Nanobody mutations at the interface with a bacterial cupin domain-containing protein

Target, a bacterial cupin domain-containing protein: MSASIFTHLDDNHPGPWNPHPAFTGVSLKATLCGADTNNAFSAHLVRIDPGCVIGMHTHETQCELHEVAEGSGQCVLAGEVLDYAPGVSAVMPVGAAHEVRAGKNGLKILAKFVPPLV

Starting nanobody: QVQLVESGGGSVQAGGSLRLSCAASGYTSSIIIMGWFRQAPGKEREGVAALLKALNETYYADSVKGRFTVSLDNAKNTVYLQMNSLKPEDTALYYCAADEKTGRQNQLALDYDYWGQGTQVTVSA

Predicted starting complex, target first:
Amino acid sequence: MSASIFTHLDDNHPGPWNPHPAFTGVSLKATLCGADTNNAFSAHLVRIDPGCVIGMHTHETQCELHEVAEGSGQCVLAGEVLDYAPGVSAVMPVGAAHEVRAGKNGLKILAKFVPPLV
Amino acid sequence: QVQLVESGGGSVQAGGSLRLSCAASGYTSSIIIMGWFRQAPGKEREGVAALLKALNETYYADSVKGRFTVSLDNAKNTVYLQMNSLKPEDTALYYCAADEKTGRQNQLALDYDYWGQGTQVTVSA
């Protein structure tokens, strides 16, 4: 992919929503891959339907940044519950188990992975 | 049409480490998740750890969290289980498994599509 700059890192970003292979009601859209960022990070839109959950999991090689764009919910990280609402930012350290629960209005999260996931 | 071959099992003293390997061959592009399971003598088979390939997401049984790490070498289609701080209760036949199903809620459930032959791990007190 050529080194281009996308003007929209939100729902208007071109490309498909892909369902999460394990968790019902969870979809992802890659917006920037490693090639776009000189292998520094990848970026993804994450949509969680109302009441749906990204179940407890770990990333053994990536640190992950969540930036809540829309909706409400909770993140469980290292046994602590963090309330998610627009403007909340949270870091999932490498190897830290976490789970994300969408509230009644769902959640939309801008996620970045360091190093890149894709 | 996926074949799984485990290696790396053996005997070790409590507190020691072992690394298991599982090489996958055949139509591996269809695999969604790979996992490690174990069966101790006289016990039911249980899930140990799993890795969801596309998103590099890992899952662990409570009994191994913080001690075991699952990882994937995508170029070699090989999944590893690094086992640290081993205990006698970790003694078991360890199986590699691979699954093509989506929508699974429990990544350590026993209904995986493909299974290896198993490799024995024995931990002495």

The site consisted mainly of two target loops, His20 to Thr24 and Met56 to Gln62, along with Leu28 and Leu117. The binder's CDR2 lay along the second loop and reached across to the first, where CDR1 and CDR3 joined it around target Pro21. Numbering is sequential along each chain, and all mutations are in the binder. Structures and binding outcomes alike were predictions from a modeled interface, not measurements.

The first candidate, Leu55Gln/Arg104Lys/Gln105Glu, had higher predicted affinity than the starting design. Binder Gln105 had only grazed target Ala22, Phe23 and Thr24, whereas Glu105 hydrogen-bonded to the backbone and side chain of Thr24, both suitable donors for a carboxylate. Binder residue 55 shifted from target His20 and Leu28 to Pro21, and residue 104 stayed peripheral. The new bonds may explain the gain, though no mutation was tested alone. All three were carried forward.

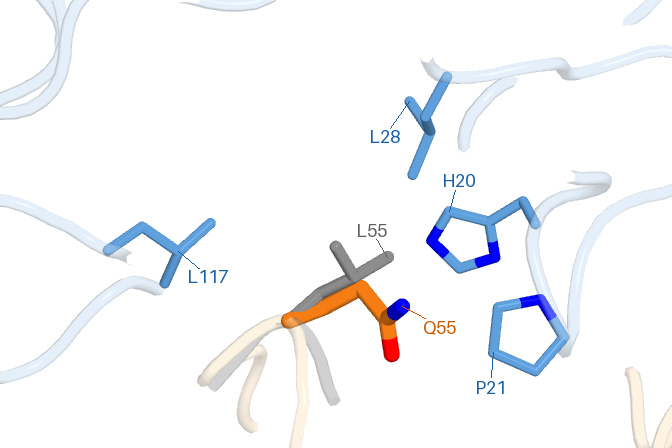
Leu55Gln near target His20, Pro21, Leu28 and Leu117, with the old side chain gray, the new one orange and target residues blue. Here and below, any dashes link polar atoms that lie close in one sampled model; the description keeps to bonds found in a majority of the models.

With Thr58Leu/Glu105Lys, the modeled interaction lost much strength against the best design so far, and the binder could not be placed reliably. Binder Thr58 had hydrogen-bonded to the backbone of target Thr58 and rested against target Glu60. Leucine lacks threonine's hydroxyl, and lysine cannot replace glutamate as an acceptor for target Thr24, so either mutation could have been responsible.

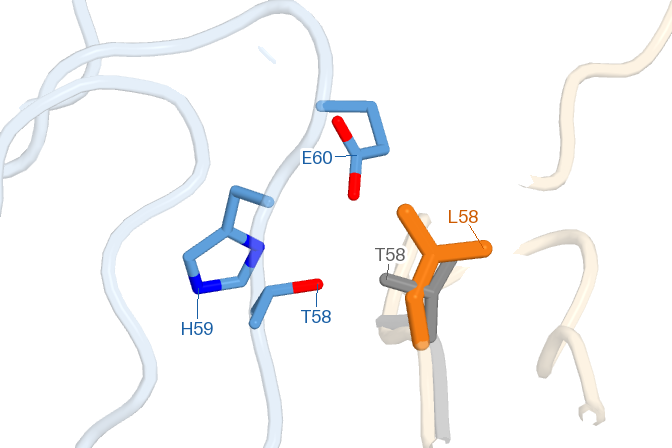
Binder Thr58Leu beside target Thr58, His59 and Glu60.

In predicted binding, Gly103Leu/Glu105Arg greatly underperformed the best design so far. Binder Gly103 had made a main-chain hydrogen bond to target Pro21, but this candidate gave no dependable structure for comparison. It also put a positive charge where the binder's carboxylate had met target Thr24, a plausible cost that could not be separated from the leucine's effect.

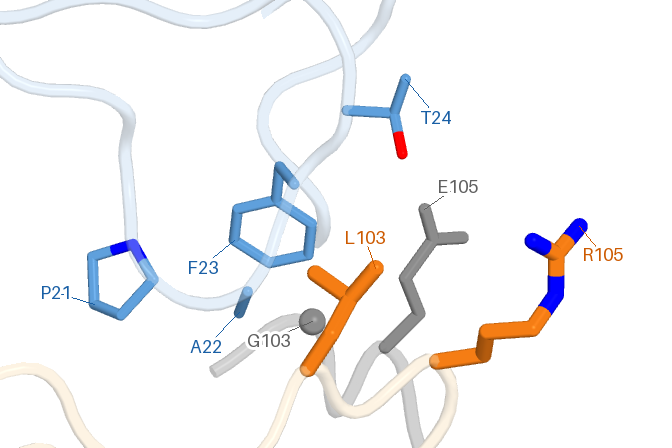
Gly103Leu/Glu105Arg laid onto the earlier pose, with target Pro21 through Thr24.

Introduced alone, Glu57Met was a large setback for predicted binding. Binder Glu57 had hydrogen-bonded to target His20 while lying against His20, His57 and His59. Methionine has similar reach but is a poor hydrogen-bond acceptor, suggesting that filling the space among these histidines was not enough. Its own contacts remained uncertain.

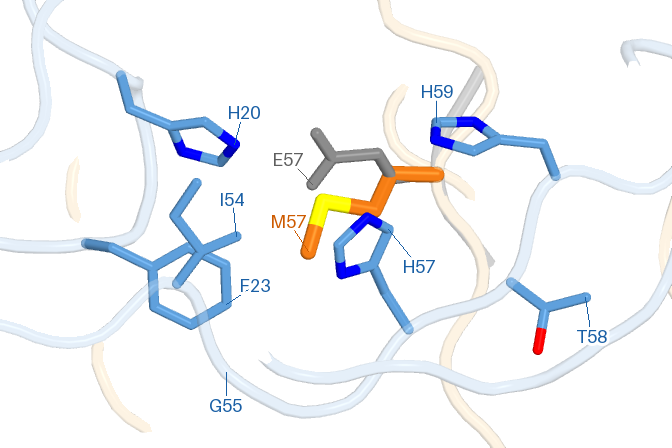
Glu57Met laid onto the earlier pose, with target residues including His20, Phe23, His57 and His59.

Computed binding under Glu57Ser was severely impaired, and no trustworthy arrangement of the complex emerged. Serine is polar, but it is uncharged and was probably too short to reach target His20 or cover the neighboring histidines as glutamate had.

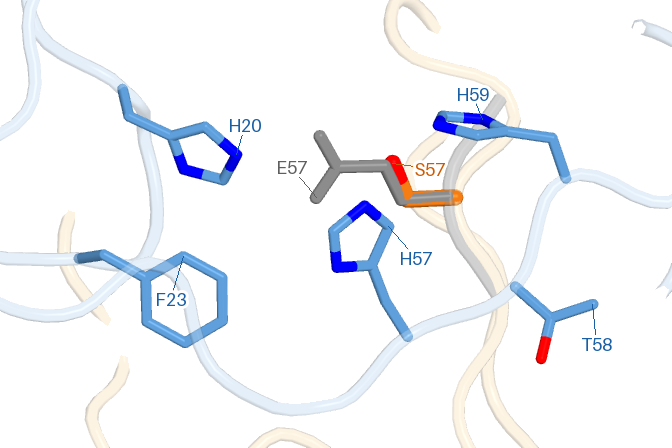
Glu57Ser laid onto the earlier pose, near target His20, His57 and His59.

The Gln55Arg candidate's predicted affinity decreased sharply. Binder Gln55 had rested on target Pro21, and with arginine the binding geometry became uncertain. A longer, positively charged side chain may have been hard to accommodate there.

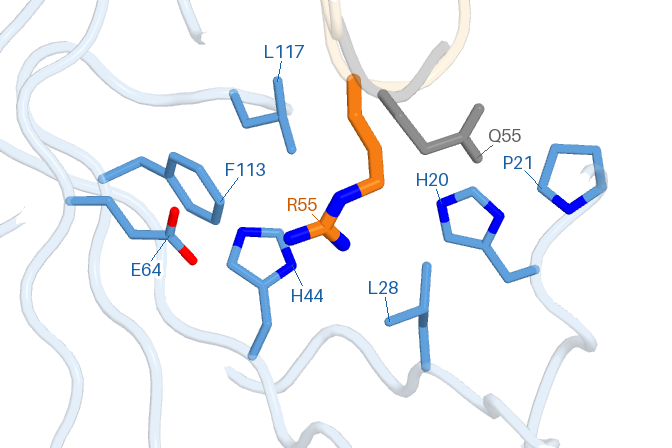
Gln55Arg laid onto the earlier pose, with target residues including His20, Pro21, Leu28 and Leu117.

With Thr58Ser, the modeled interaction gained strength over the best design so far. Serine kept the main-chain hydrogen bond to target Thr58 but gave up the side-chain bond to that residue's backbone and the packing against target Glu60. These losses did not explain the gain, though they suggested that threonine's side-chain contacts were dispensable. Ser58 was carried forward.

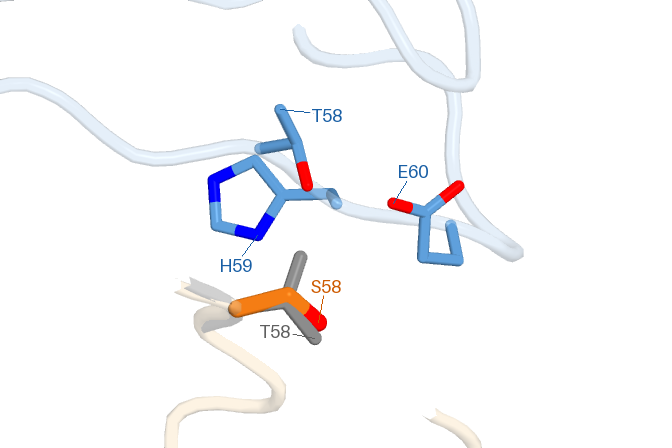
Binder Thr58Ser beside target Thr58, His59 and Glu60.

Predicted binding of Ile32Val/Leu52Arg/Ser58Thr fell far short of the best design so far, with no reliable placement on the target. Binder Ile32 and Leu52 had both packed against the nonpolar ring of target Pro21. Shortening one and charging the other may have spoiled that fit, while the third mutation undid the preceding improvement.

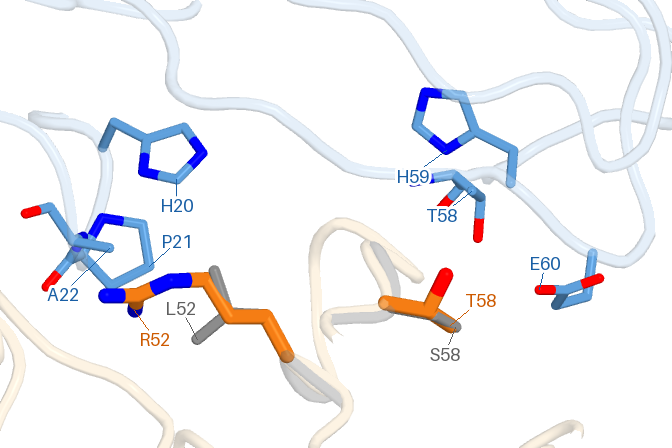
Leu52Arg and Ser58Thr laid onto the earlier pose, with target His20 through Ala22 and Thr58 through Glu60.

Introduced together, Leu52Trp/Asn56Asp/Glu57Gln were a major setback for computed binding. Binder Asn56 had hydrogen-bonded to target Thr61 and Gln62, and through its backbone to His59. Aspartate removed its side-chain donor, tryptophan added bulk beside target Pro21, and glutamine removed the charge facing the target histidines. Without a credible model of the complex, none could be singled out.

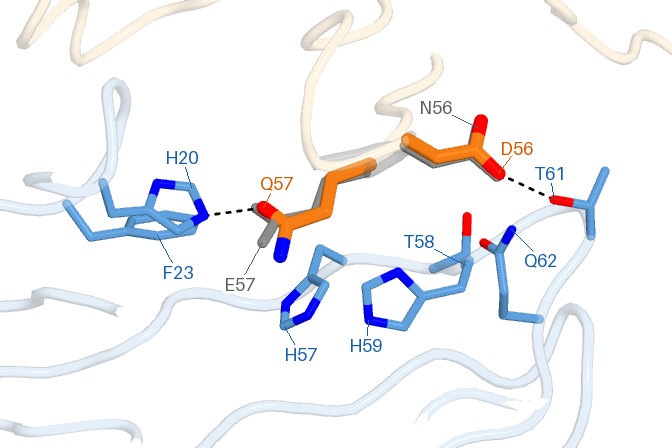
Glu57Gln and Asn56Asp near target His20, His57, His59, Thr61 and Gln62.

Under Gln55Ile, predicted binding was greatly impaired, and the binder's position was left in doubt. Isoleucine might seem a natural partner for target Pro21, but it branches close to the backbone and may have fitted poorly where the flexible, polar glutamine had lain.

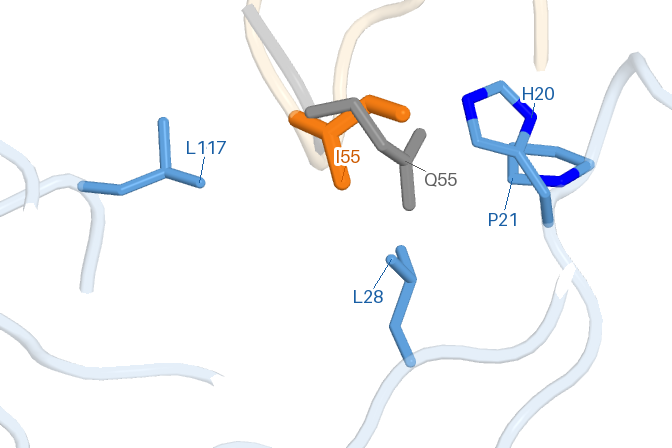
Gln55Ile near target His20, Pro21, Leu28 and Leu117.

The Ala54Thr/Glu57Asp/Thr102Val candidate's computed affinity dropped steeply. Binder Asp57 hydrogen-bonded to target His59 instead of His20. Binder Val102 only brushed target Pro21, where threonine had packed, and Thr54 made glancing contact with target Pro21 and Leu117. Elsewhere, binder Asn56 lost its backbone bond to target His59, while binder Tyr60 gained packing against target Glu60, apparently too little to compensate.

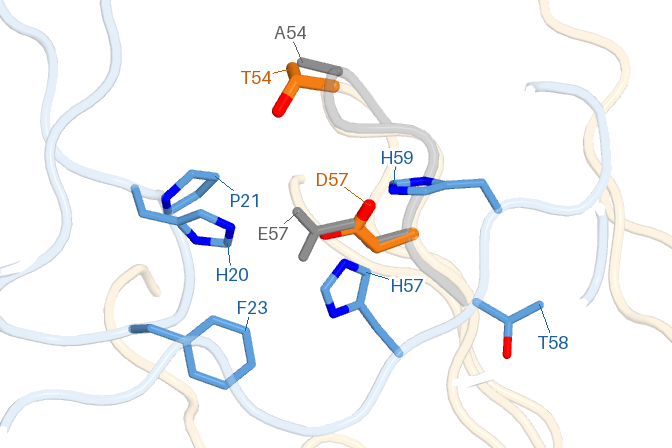
Glu57Asp and Ala54Thr near target His20, Pro21, His57 and His59.

With Glu57Asp alone, the modeled interaction lost strength against the best design so far. Aspartate again stayed against target His57 and bonded to His59, but lost His20. Since the charge was unchanged, the reach of glutamate's extra methylene appeared to matter. The loss was milder than in the triple mutant, suggesting that Ala54Thr, Thr102Val or both had added to the cost there.

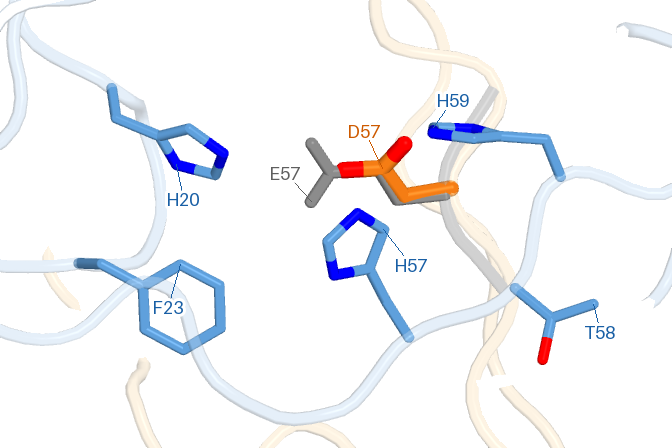
Glu57Asp near target His20, Phe23, His57 and His59.

In predicted binding, Ile33Phe/Gly103Pro far outperformed the best design so far. In CDR1, Ile33 had made no consistent contact, whereas Phe33 packed against target Pro21 and Ala22. In CDR3, Pro103 lost glycine's main-chain bond to target Pro21, but Lys104 took over that pairing and Glu105 gained a main-chain bond to target Ala22. Binder Gln55 also reached target Leu28, while binder Glu57 and Tyr59 lost packing on target His20 and Met56, respectively. The aromatic ring may have filled a gap while proline stiffened CDR3 in a useful shape, but their contributions were not separated. Both were carried forward.

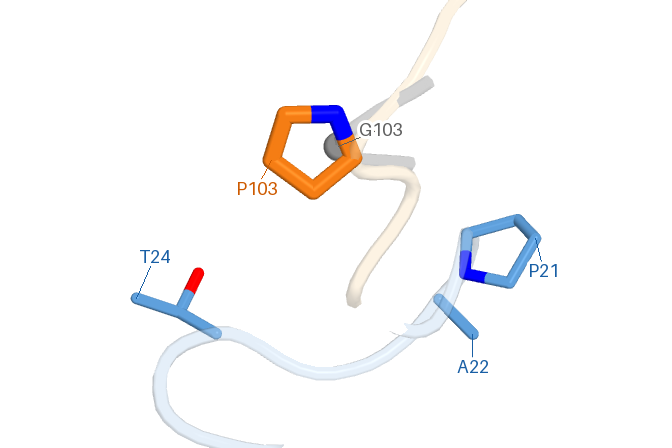
Gly103Pro beside target Pro21, Ala22 and Thr24.

Introduced into this binder, Ala54Lys/Glu57Tyr was a severe setback for predicted binding and yielded no dependable complex. Binder Ala54 had only skimmed target Leu117. Lysine added length and charge there, while tyrosine put a bulky ring in place of the carboxylate bonded to target His20. The latter change was suspect given earlier results at position 57, but lysine could also have contributed.

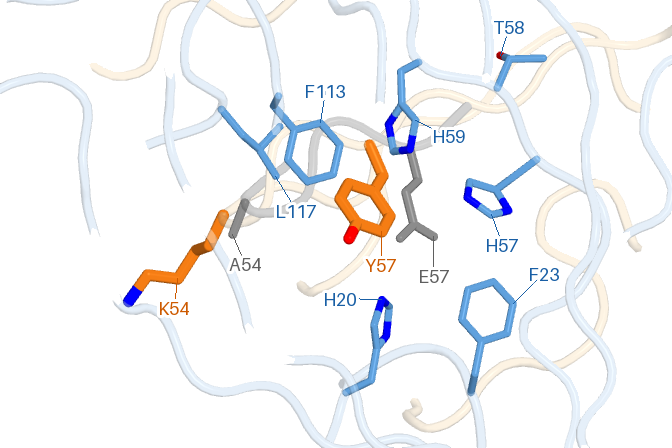
Glu57Tyr and Ala54Lys near target His20, His57, His59, Phe113 and Leu117.

Computed binding under Ala109Gly was roughly preserved. Neither residue at this CDR3 position made lasting contact with the target, which probably explained the neutral result. The best design so far kept Ala109.

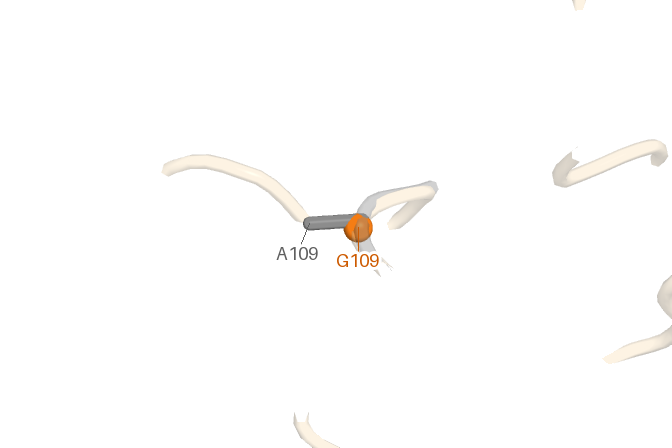
Ala109Gly, with no target residue close enough to be drawn.

The Ala54Tyr candidate's predicted affinity decreased greatly. Alanine's light contact with target Leu117 disappeared, and tyrosine found no stable partner on the target. So small a contact change did not explain the loss, although the large ring may have disturbed the shape of CDR2.

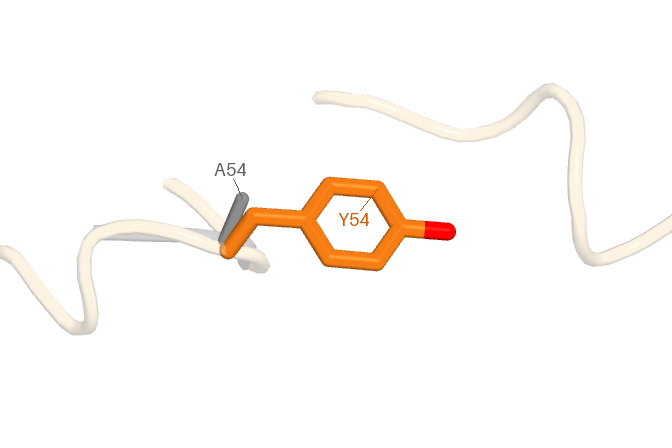
Ala54Tyr, with no target residue near enough to be shown.

With Tyr59Phe, the modeled interaction was far weaker than that of the best design so far. The ring still lay against target Phe23 and His57, but binder Glu105 lost its main-chain bond to target Ala22 and its packing on Phe23. The tyrosine hydroxyl may therefore have helped indirectly, by holding CDR3 against the target loop.

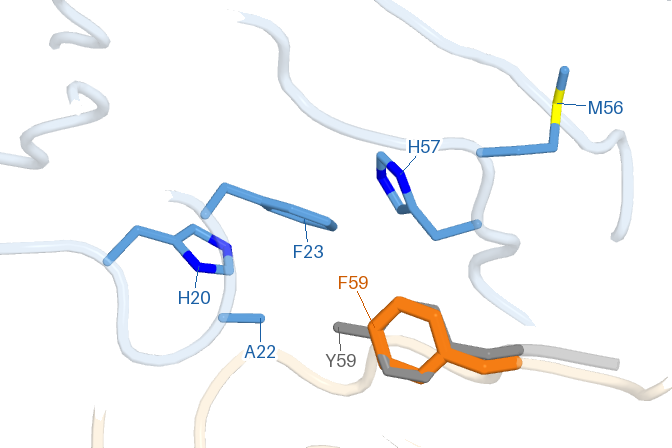
Tyr59Phe near target His20, Ala22, Phe23, Met56 and His57.

The best design overall carried Ile33Phe/Leu55Gln/Thr58Ser/Gly103Pro/Arg104Lys/Gln105Glu. It was predicted to bind far better than the starting nanobody, and its interface was modeled with confidence.

Final sequence: QVQLVESGGGSVQAGGSLRLSCAASGYTSSIIFMGWFRQAPGKEREGVAALLKAQNESYYADSVKGRFTVSLDNAKNTVYLQMNSLKPEDTALYYCAADEKTPKENQLALDYDYWGQGTQVTVSA

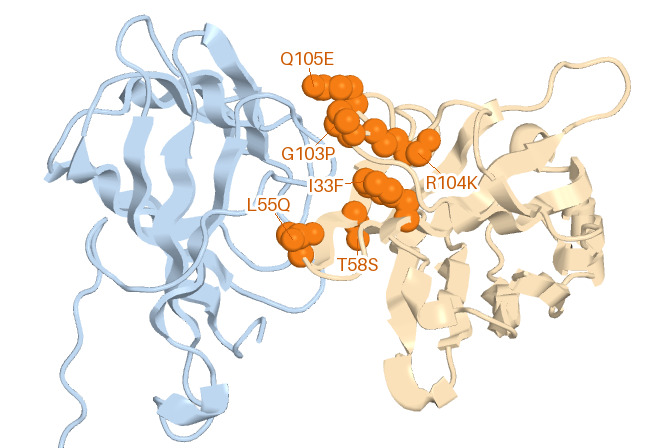
The final complex, with the target pale blue, the binder pale orange and side chains that differ from the start as orange spheres.

Along the target's Met56 to Gln62 loop, the predictions favored a polar CDR2 with closely fitted side chains. The clearest preference was for binder Glu57, which lay against target His57 and His59 and was long enough to hydrogen-bond to His20. Serine was favored over threonine at binder position 58, where the backbones paired, and tyrosine over phenylalanine at 59. Binder Asn56 supplied hydrogen bonds, and framework residues Tyr60 and Thr69 met target Glu60, though none of these was tested alone.

Around target Pro21, the predictions favored nonpolar packing from binder Ile32, Phe33 and Leu52, supported by Gln55 and Thr102. The preferred CDR3 held Pro103, paired its backbone with target Pro21 and Ala22, and offered Glu105 to target Thr24, although that evidence came from combined mutations. The changes to avoid in the binder were shortening Glu57 or removing its carboxylate, dropping the Tyr59 hydroxyl, putting arginine or isoleucine at 55, enlarging Ala54 and, less certainly, placing a positive charge at 105 or a larger residue at 52.